# Editing a minibinder against a bacterial DUF779 domain-containing protein

The target is a bacterial DUF779 domain-containing protein: MIKRIIATEKALAVLSQLQAKHGSLMVYQSGGCCEGSAPLCLPQGELFIGDNDICLGSLLNQQIPFYIGKAQFEYWQYTQLILDVIDGNNGTFSLEQADNLCFVTRSRLFTDEELTQLEPLQTIIS

The starting minibinder is: SLEERLRRLARRFRRIKRRLAERFREFLERGGHSPEQIANYAREYEEMLRINEKRYREFAEKIIREAQQ

Co-folded model of the target and the binder:
């Protein structure tokens, strides 16, 4: 099965460090402008997640849910999202910003074959 | 009950606001930020408050609607 959201090794290492420091985490793909949206890494529960959000999958051995709004999913559903991390501070409220790091979401289109093999969407537990 | 559900939601929203303010304070305490960096972080802090307040209102309206059915 093809995953809808994956992360680079660097991003996983940073997520692991943040989890050790802050406890349970979540990642939310900001829903403002499509290409201007940035991922937010937050303590689990710091952002209300409701009926208009979708869990694309979980990162770091299924420990960290990655959410996106339904409207954003309509736009992004044909792409694989790849959580990466770069040096620098982009001015978001994401937890990694305290360490002068910035999560970024990269994307690539699924092939036609990959679209037939996607993982089912995860159920959001509220 | 309706009242209990709304109180629990309000407490969660107040806790979220407190945590966000705490993280903004921590950002300022680290120092070494330009005025532009401070302004950008303040803008993001306010956006997080706005998003959560909007979602808080949506959840409250849903709870009220469900209680009326």

All the structures and binding outcomes that follow are computational predictions, and none comes from an experiment.

## Design 1: binder positions 41 and 44

The design has arginine in place of Tyr41 and aspartate in place of Glu44, and the pair is predicted to be beneficial. Both sit on the binder's second helix, facing a target loop. Arg41 lies against the target's Phe93, as the tyrosine did. Glu44 touched only the target's Thr92, whereas Asp44 also meets Phe93 and hydrogen-bonds to its backbone.

The shorter acid may hold its carboxylate at a better distance from the loop, but the edits arrive together, so neither can take the credit alone. Both are carried forward, and this design becomes the incumbent, the best so far.

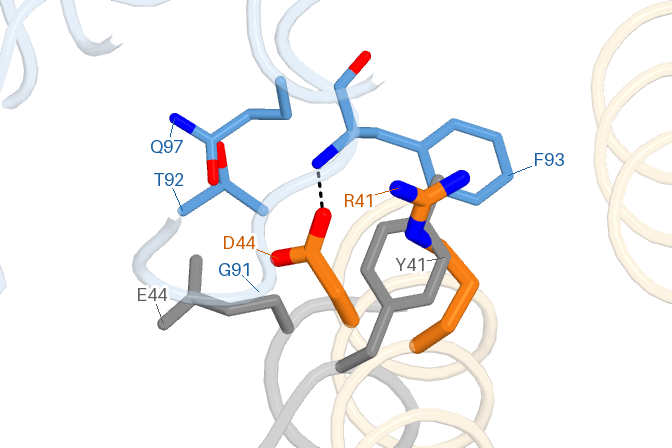
Arginine in place of Tyr41 and aspartate in place of Glu44 near the target's Gly91, Thr92 and Phe93, with old side chains gray, new ones orange and target residues blue. Only one of the repeated predictions is pictured each time, with dashes for its possible hydrogen bonds; a bond that most other predictions lack is treated as absent in the text.

## Design 2: binder positions 20 and 55

Methionine in place of Leu20, together with alanine in place of Arg55, gives a predicted loss. On the first helix, Leu20 rests against the target's Glu46 and Phe93, while methionine only grazes Phe93. On the second, Arg55 forms a salt bridge with the target's Asp53, hydrogen-bonds to Tyr28 and the Phe48 backbone, and leans on Leu47 and Phe48. Alanine retains just the contact with Phe48.

A new hydrogen bond from the binder's Asn40 to the target's Asn90 backbone does not make up the difference. Removing the arginine's polar network is a plausible cause, though looser packing at position 20 could contribute. Neither edit is kept.

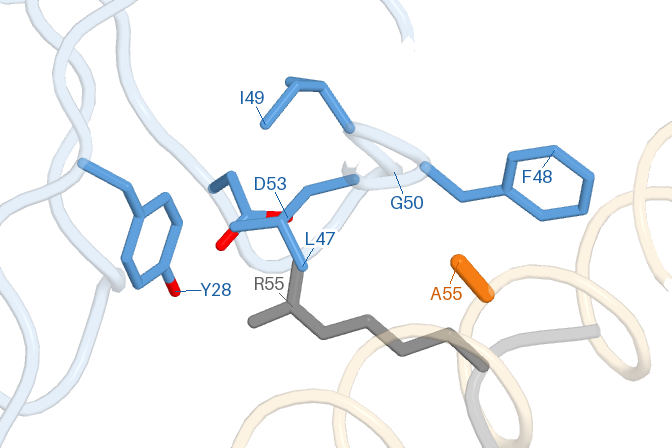
Alanine in place of Arg55, with the target's Tyr28, Leu47, Phe48 and Asp53.

## Design 3: binder position 12

With isoleucine in place of Arg12, predicted affinity falls sharply. Either side chain at this first-helix position touches the target's Phe48. Elsewhere, the binder's Ile16 loses the target's Glu46 and its Met48 loses the target's Leu42, while its Arg41 gains a backbone hydrogen bond to Gly91.

These changes do not readily explain so large a loss. Arginine's long, flexible chain and positive charge may suit the aromatic ring better than a short, branched hydrocarbon does. Arg12 stays.

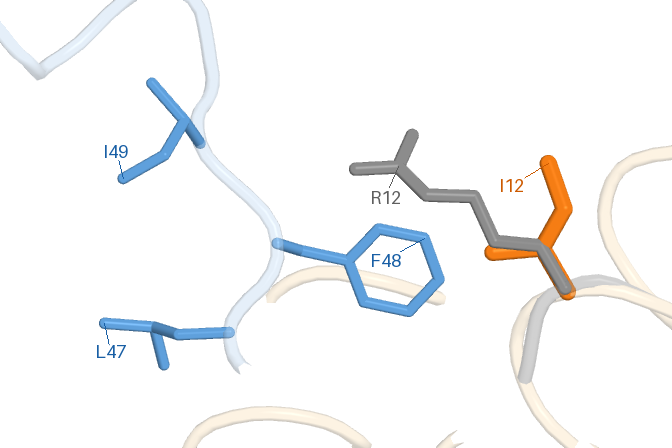
Isoleucine in place of Arg12, beside the target's Leu47, Phe48 and Ile49.

## Design 4: binder position 24

Leucine in place of Phe24 is predicted to be neutral. This first-helix residue only brushes the target's Phe93 in either form, so its ring probably adds little to the interface. The hydrogen bond from the binder's Asn40 to the target's Asn90 backbone reappears, with no evident benefit. The incumbent keeps Phe24.

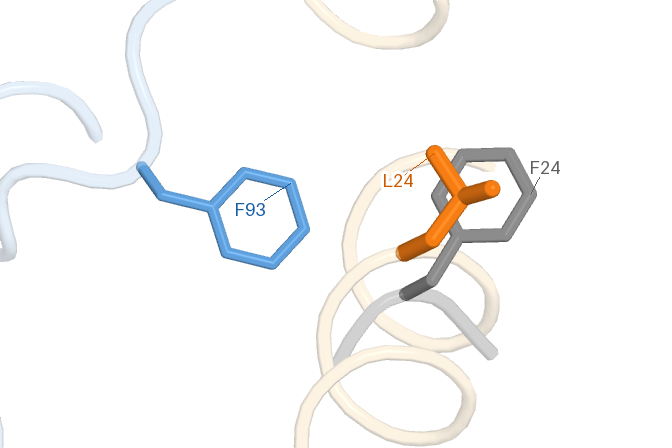
Leucine in place of Phe24, near the target's Phe93.

## Design 5: binder position 23

Phenylalanine in place of Arg23 is predicted to be strongly deleterious. From the first helix, the arginine makes a salt bridge with the target's Glu46, hydrogen-bonds to the Phe93 backbone and lies along Phe93 and Leu95. The edited binder has no reliable docked arrangement, so there are no new contacts to read.

A phenyl ring can supply nonpolar surface but neither a charge nor a hydrogen-bond donor. Arginine probably matters here because it ties separate target loops together through those polar interactions, and it is retained.

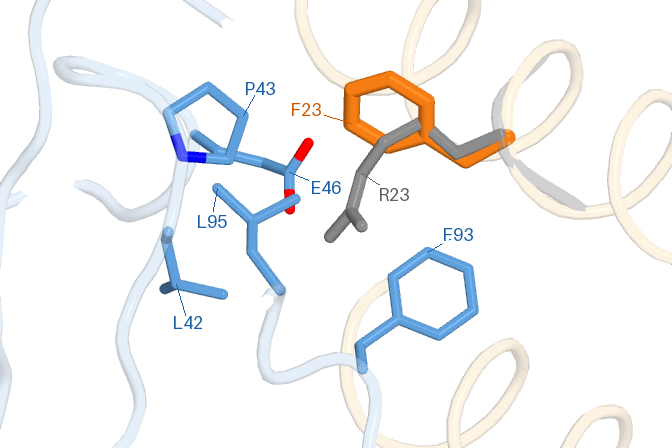
Phenylalanine in place of Arg23, laid onto the incumbent's pose near the target's Glu46, Phe93 and Leu95.

## Design 6: binder positions 24 and 45

Combining tyrosine in place of Phe24 with glutamine in place of Tyr45 brings a large predicted loss. In the incumbent, Phe24 is at the fringe of the target's Phe93, while Tyr45 presses against it from the second helix. After the edits, the binder cannot be placed with confidence.

Since position 24 tolerates leucine, suspicion falls on the missing ring at 45. Still, a new hydroxyl at 24 could be disruptive too, and this design cannot separate the two. Both edits are dropped.

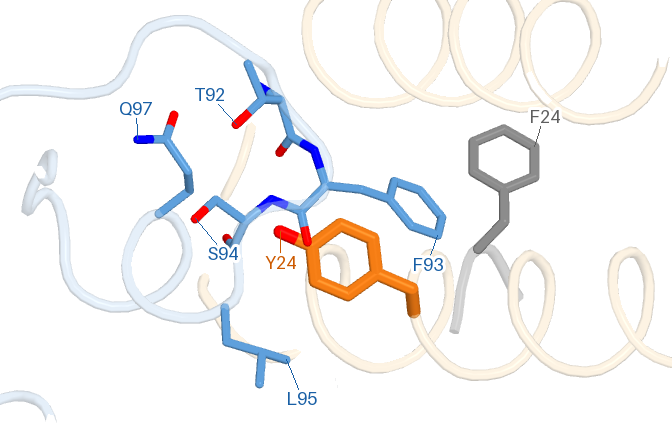
Tyrosine in place of Phe24, laid onto the incumbent's pose near the target's Thr92, Phe93 and Leu95.

## Design 7: binder positions 44 and 56

Here the edits are phenylalanine in place of Asp44 and phenylalanine in place of Tyr56, both on the second helix, and predicted affinity falls. Phe44 still reaches the target's Thr92 but gives up the contact with Phe93 and the hydrogen bond to its backbone. Phe56 meets the target's Phe48 as the tyrosine did. The binder's Arg23 also slips off the target's Leu95.

The contacts point to position 44, where a bulky ring cannot replace a small hydrogen-bonding group, although a cost from losing the hydroxyl at 56 is not excluded. The incumbent stands.

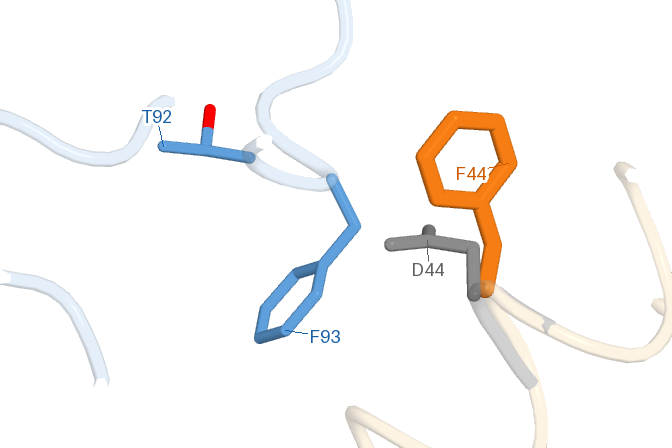
Phenylalanine in place of Asp44 beside the target's Thr92 and Phe93, with the incumbent laid onto the new pose.

## Design 8: binder position 11

Glutamate in place of Arg11 leaves predicted affinity about where it was. Neither residue at this first-helix position makes a lasting contact with the target, which probably explains why reversing the charge is tolerated. The binder's Arg23 again lets go of the target's Leu95, suggesting that this contact is dispensable. The edit is not adopted.

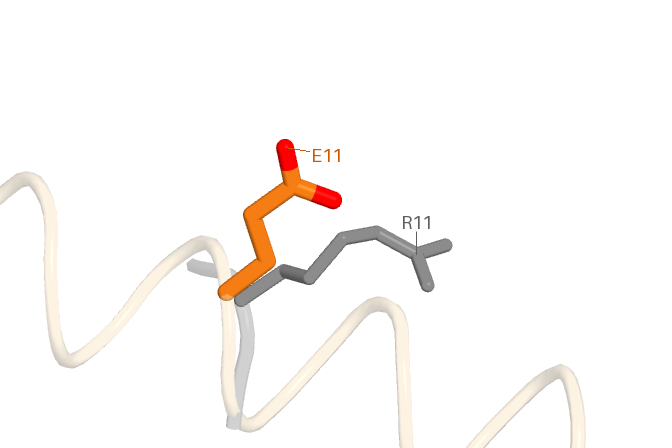
Glutamate in place of Arg11, with no target residue close enough to be drawn.

## Design 9: binder position 51

Methionine in place of Ile51 is predicted to be helpful. Isoleucine, on the second helix, hardly reaches the target's Leu47, whereas methionine settles against it. Its longer, unbranched side chain seems to close a gap beside that nonpolar residue. The gain comes even though the binder's Arg23 loses the target's Leu95 here as well. Met51 joins Arg41 and Asp44 in the new incumbent.

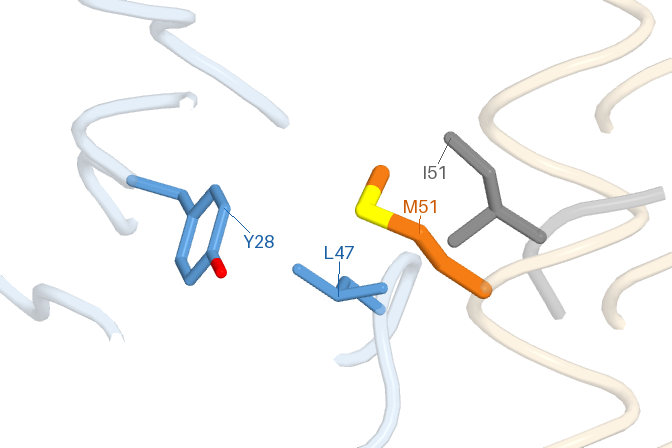
Methionine in place of Ile51, with the target's Tyr28 and Leu47.

## Design 10: binder position 45

A large predicted loss follows from serine in place of Tyr45. The tyrosine sits against the target's Phe93, and with serine no dependable pose emerges.

This time the edit stands alone, so removing Tyr45 is enough to do the damage, which fits the result with glutamine in design 6. Neither polar replacement offers a broad aromatic face, and that is probably what is needed to cover Phe93 or to brace the neighboring binder side chains. Tyr45 remains.

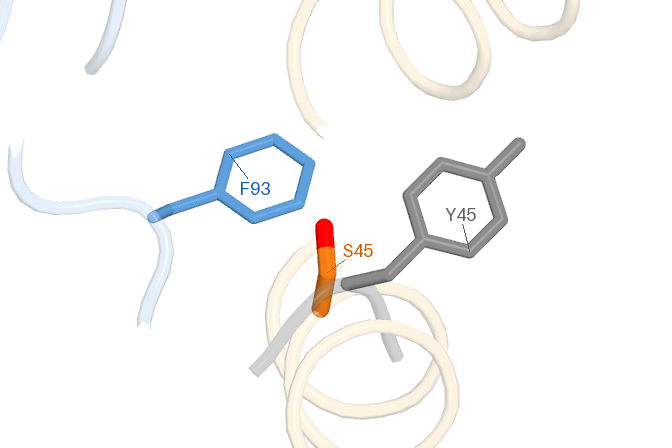
Serine in place of Tyr45, laid onto the incumbent's pose beside the target's Phe93.

## Design 11: binder position 13

Leucine in place of Phe13 is predicted to be harmless. Both side chains reach from the first helix to the target's Phe48. Hydrophobic bulk appears sufficient here, with no special need for a ring, perhaps because the binder's Leu9, Arg12, Ile16 and Tyr56 also surround that residue. With nothing gained, the incumbent keeps Phe13.

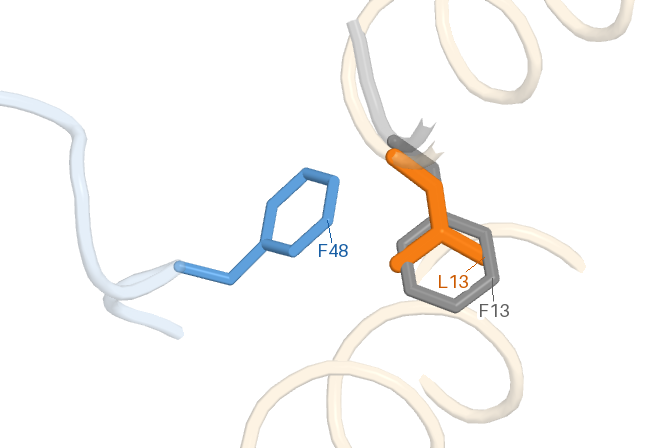
Leucine in place of Phe13, next to the target's Phe48.

## Design 12: binder position 41

With glutamine in place of Arg41, the predicted outcome is neutral. In the current incumbent, the arginine runs along the target's Gly91, Thr92 and Phe93 and hydrogen-bonds to the Thr92 backbone. Glutamine loses Thr92 but still touches Phe93 and makes a main-chain hydrogen bond with Gly91, which the binder's Asn40 now contacts too.

A positive charge therefore seems unnecessary at 41, since an uncharged polar side chain serves about as well. Arg41 is retained.

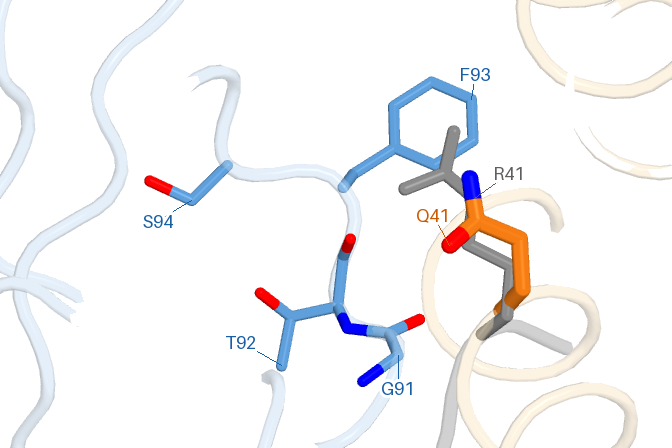
Glutamine in place of Arg41, alongside the target's Gly91, Thr92 and Phe93.

## Design 13: binder position 37

Predicted affinity rises with leucine in place of Gln37. Near the start of the second helix, the glutamine hydrogen-bonds to the backbone of the target's Asn89. Leucine trades that bond for close contact with Asn89 and Asn90.

A hydrogen bond at the edge of an interface competes with water and may be worth little, while leucine can cover some of the loop's surface, polar though its residues are. Leucine also favors helix, which may help. The edit is carried into the new incumbent.

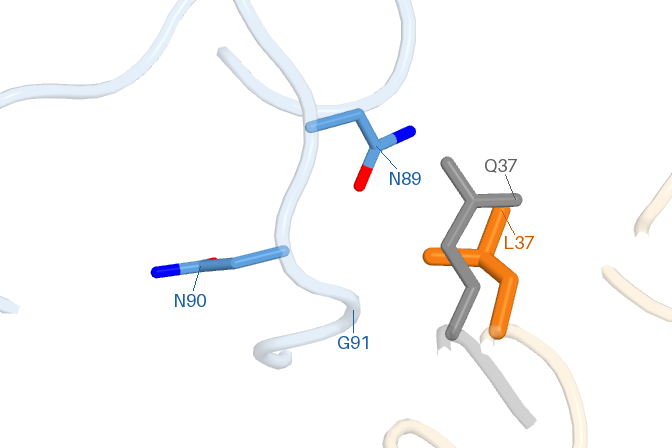
Leucine in place of Gln37, with the target's Asn89, Asn90 and Gly91.

## Design 14: binder position 20

Aspartate in place of Leu20 is predicted to be very harmful. The leucine contacts both Glu46 and Phe93 of the target, and the aspartate design finds no convincing position on the surface.

The edit removes nonpolar cover from Phe93 and would put a negative charge beside Glu46, and either could be costly. Together with methionine's looser fit in design 2, this suggests a site suited to a compact hydrophobic side chain. Leu20 stays.

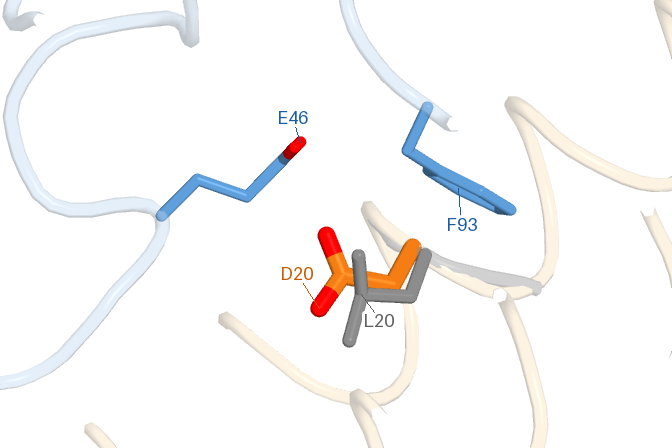
Aspartate in place of Leu20, laid onto the incumbent's pose near the target's Glu46 and Phe93.

## Design 15: binder position 62

Arginine in place of Lys62 produces no clear predicted gain or loss. Toward the end of the second helix, each forms a salt bridge with the target's Asp51. Either long, positively charged side chain apparently meets the need, and the incumbent keeps its lysine.

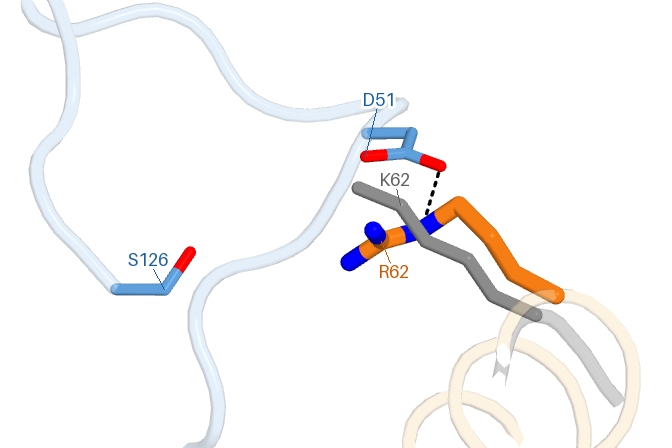
Arginine in place of Lys62, with the target's Asp51 and Ser126.

## Design 16: binder positions 44 and 56

Glycine in place of Asp44 and arginine in place of Tyr56 are together predicted to be severely deleterious. Gly44 has no persistent target contact, so the aspartate's hold on Thr92 and Phe93 is gone. Arg56 leaves the target's Phe48 and only skims Ser30. The whole binder shifts, pulling its Leu37 away from the target's Asn89 and Asn90 and its Arg41 away from Gly91.

Glycine can weaken a helix, and a charge at 56 may disturb the largely nonpolar cluster around Phe48. The blame cannot be divided between them, and neither edit is kept.

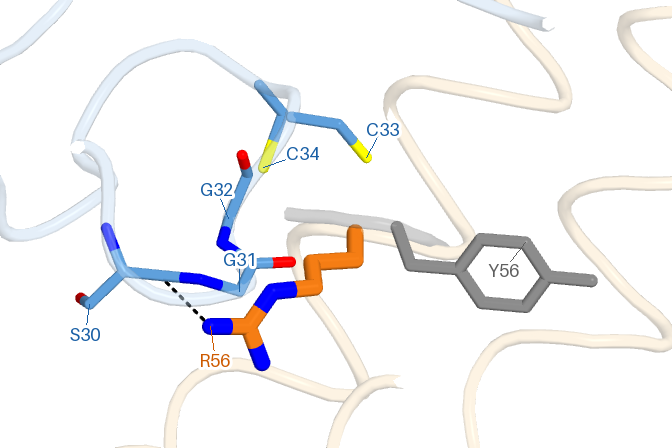
Arginine in place of Tyr56 near the target's Ser30, Gly31 and Gly32, with the incumbent laid onto the new pose.

## Design 17: binder positions 13 and 59

Leucine in place of Phe13, paired with asparagine in place of Phe59, is predicted to be neutral. Leu13 keeps its contact with the target's Phe48, as in design 11. On the second helix, Phe59 spreads over the target's Phe48, Ile49, Gly50 and Ser126, whereas asparagine makes only glancing contact with the stretch from Phe48 to Gly50.

The contacts alone would suggest a loss and do not explain this tolerance. Position 59 may contribute less than its footprint implies. The incumbent is unchanged.

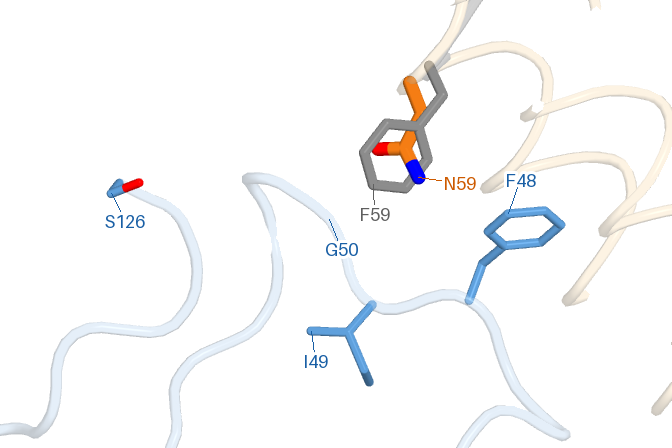
Asparagine in place of Phe59, with the target's Phe48, Ile49, Gly50 and Ser126.

## The final design and what the target wants

The best overall is design 13, a large predicted gain over the start, with a confidently modelled interface. It has leucine in place of Gln37, arginine in place of Tyr41, aspartate in place of Glu44 and methionine in place of Ile51.

Its sequence is: SLEERLRRLARRFRRIKRRLAERFREFLERGGHSPELIANRARDYEEMLRMNEKRYREFAEKIIREAQQ

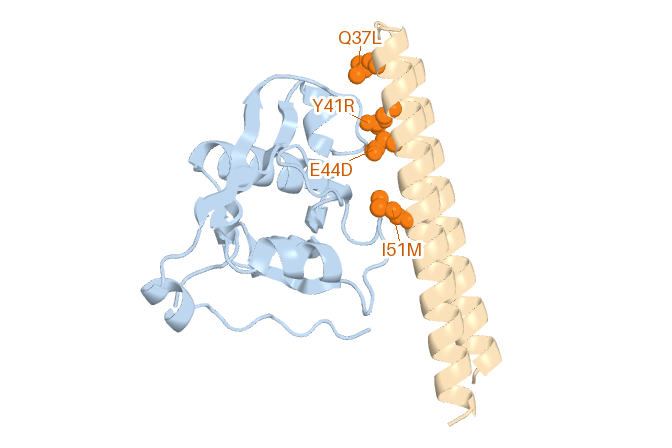
The final complex, with the target pale blue, the binder pale orange and the side chains that differ from the start as orange spheres.

The predictions favor a binder that grips two aromatic residues in the target's loops, Phe93 and Phe48. Around Phe93, they favor an aromatic ring at binder position 45, a compact hydrophobe at 20 and arginine at 23, which also pairs with the target's Glu46. Aspartate at 44 appears to suit the loop backbone, though it is only ever changed alongside another edit. Arginine or glutamine serves at 41, and leucine at 37 extends the interface to the target's Asn89 and Asn90.

Around Phe48, the predictions favor arginine at binder position 12, phenylalanine or leucine at 13, and methionine at 51 to reach the target's Leu47. Paired edits give more tentative support for a ring at 56 and for arginine at 55, which links the target's Tyr28 and Asp53. The binder's Asn52 hydrogen-bonds to the target backbone here but is untested. Lysine or arginine at 62 can pair with the target's Asp51, and binder positions 11, 24 and 59 each tolerate a substitution.

The edits to avoid, on these predictions, are an acid at binder position 20, a small polar residue at 45, a hydrophobe replacing Arg12 or Arg23, and combinations that strip away the contacts of Asp44 or Arg55.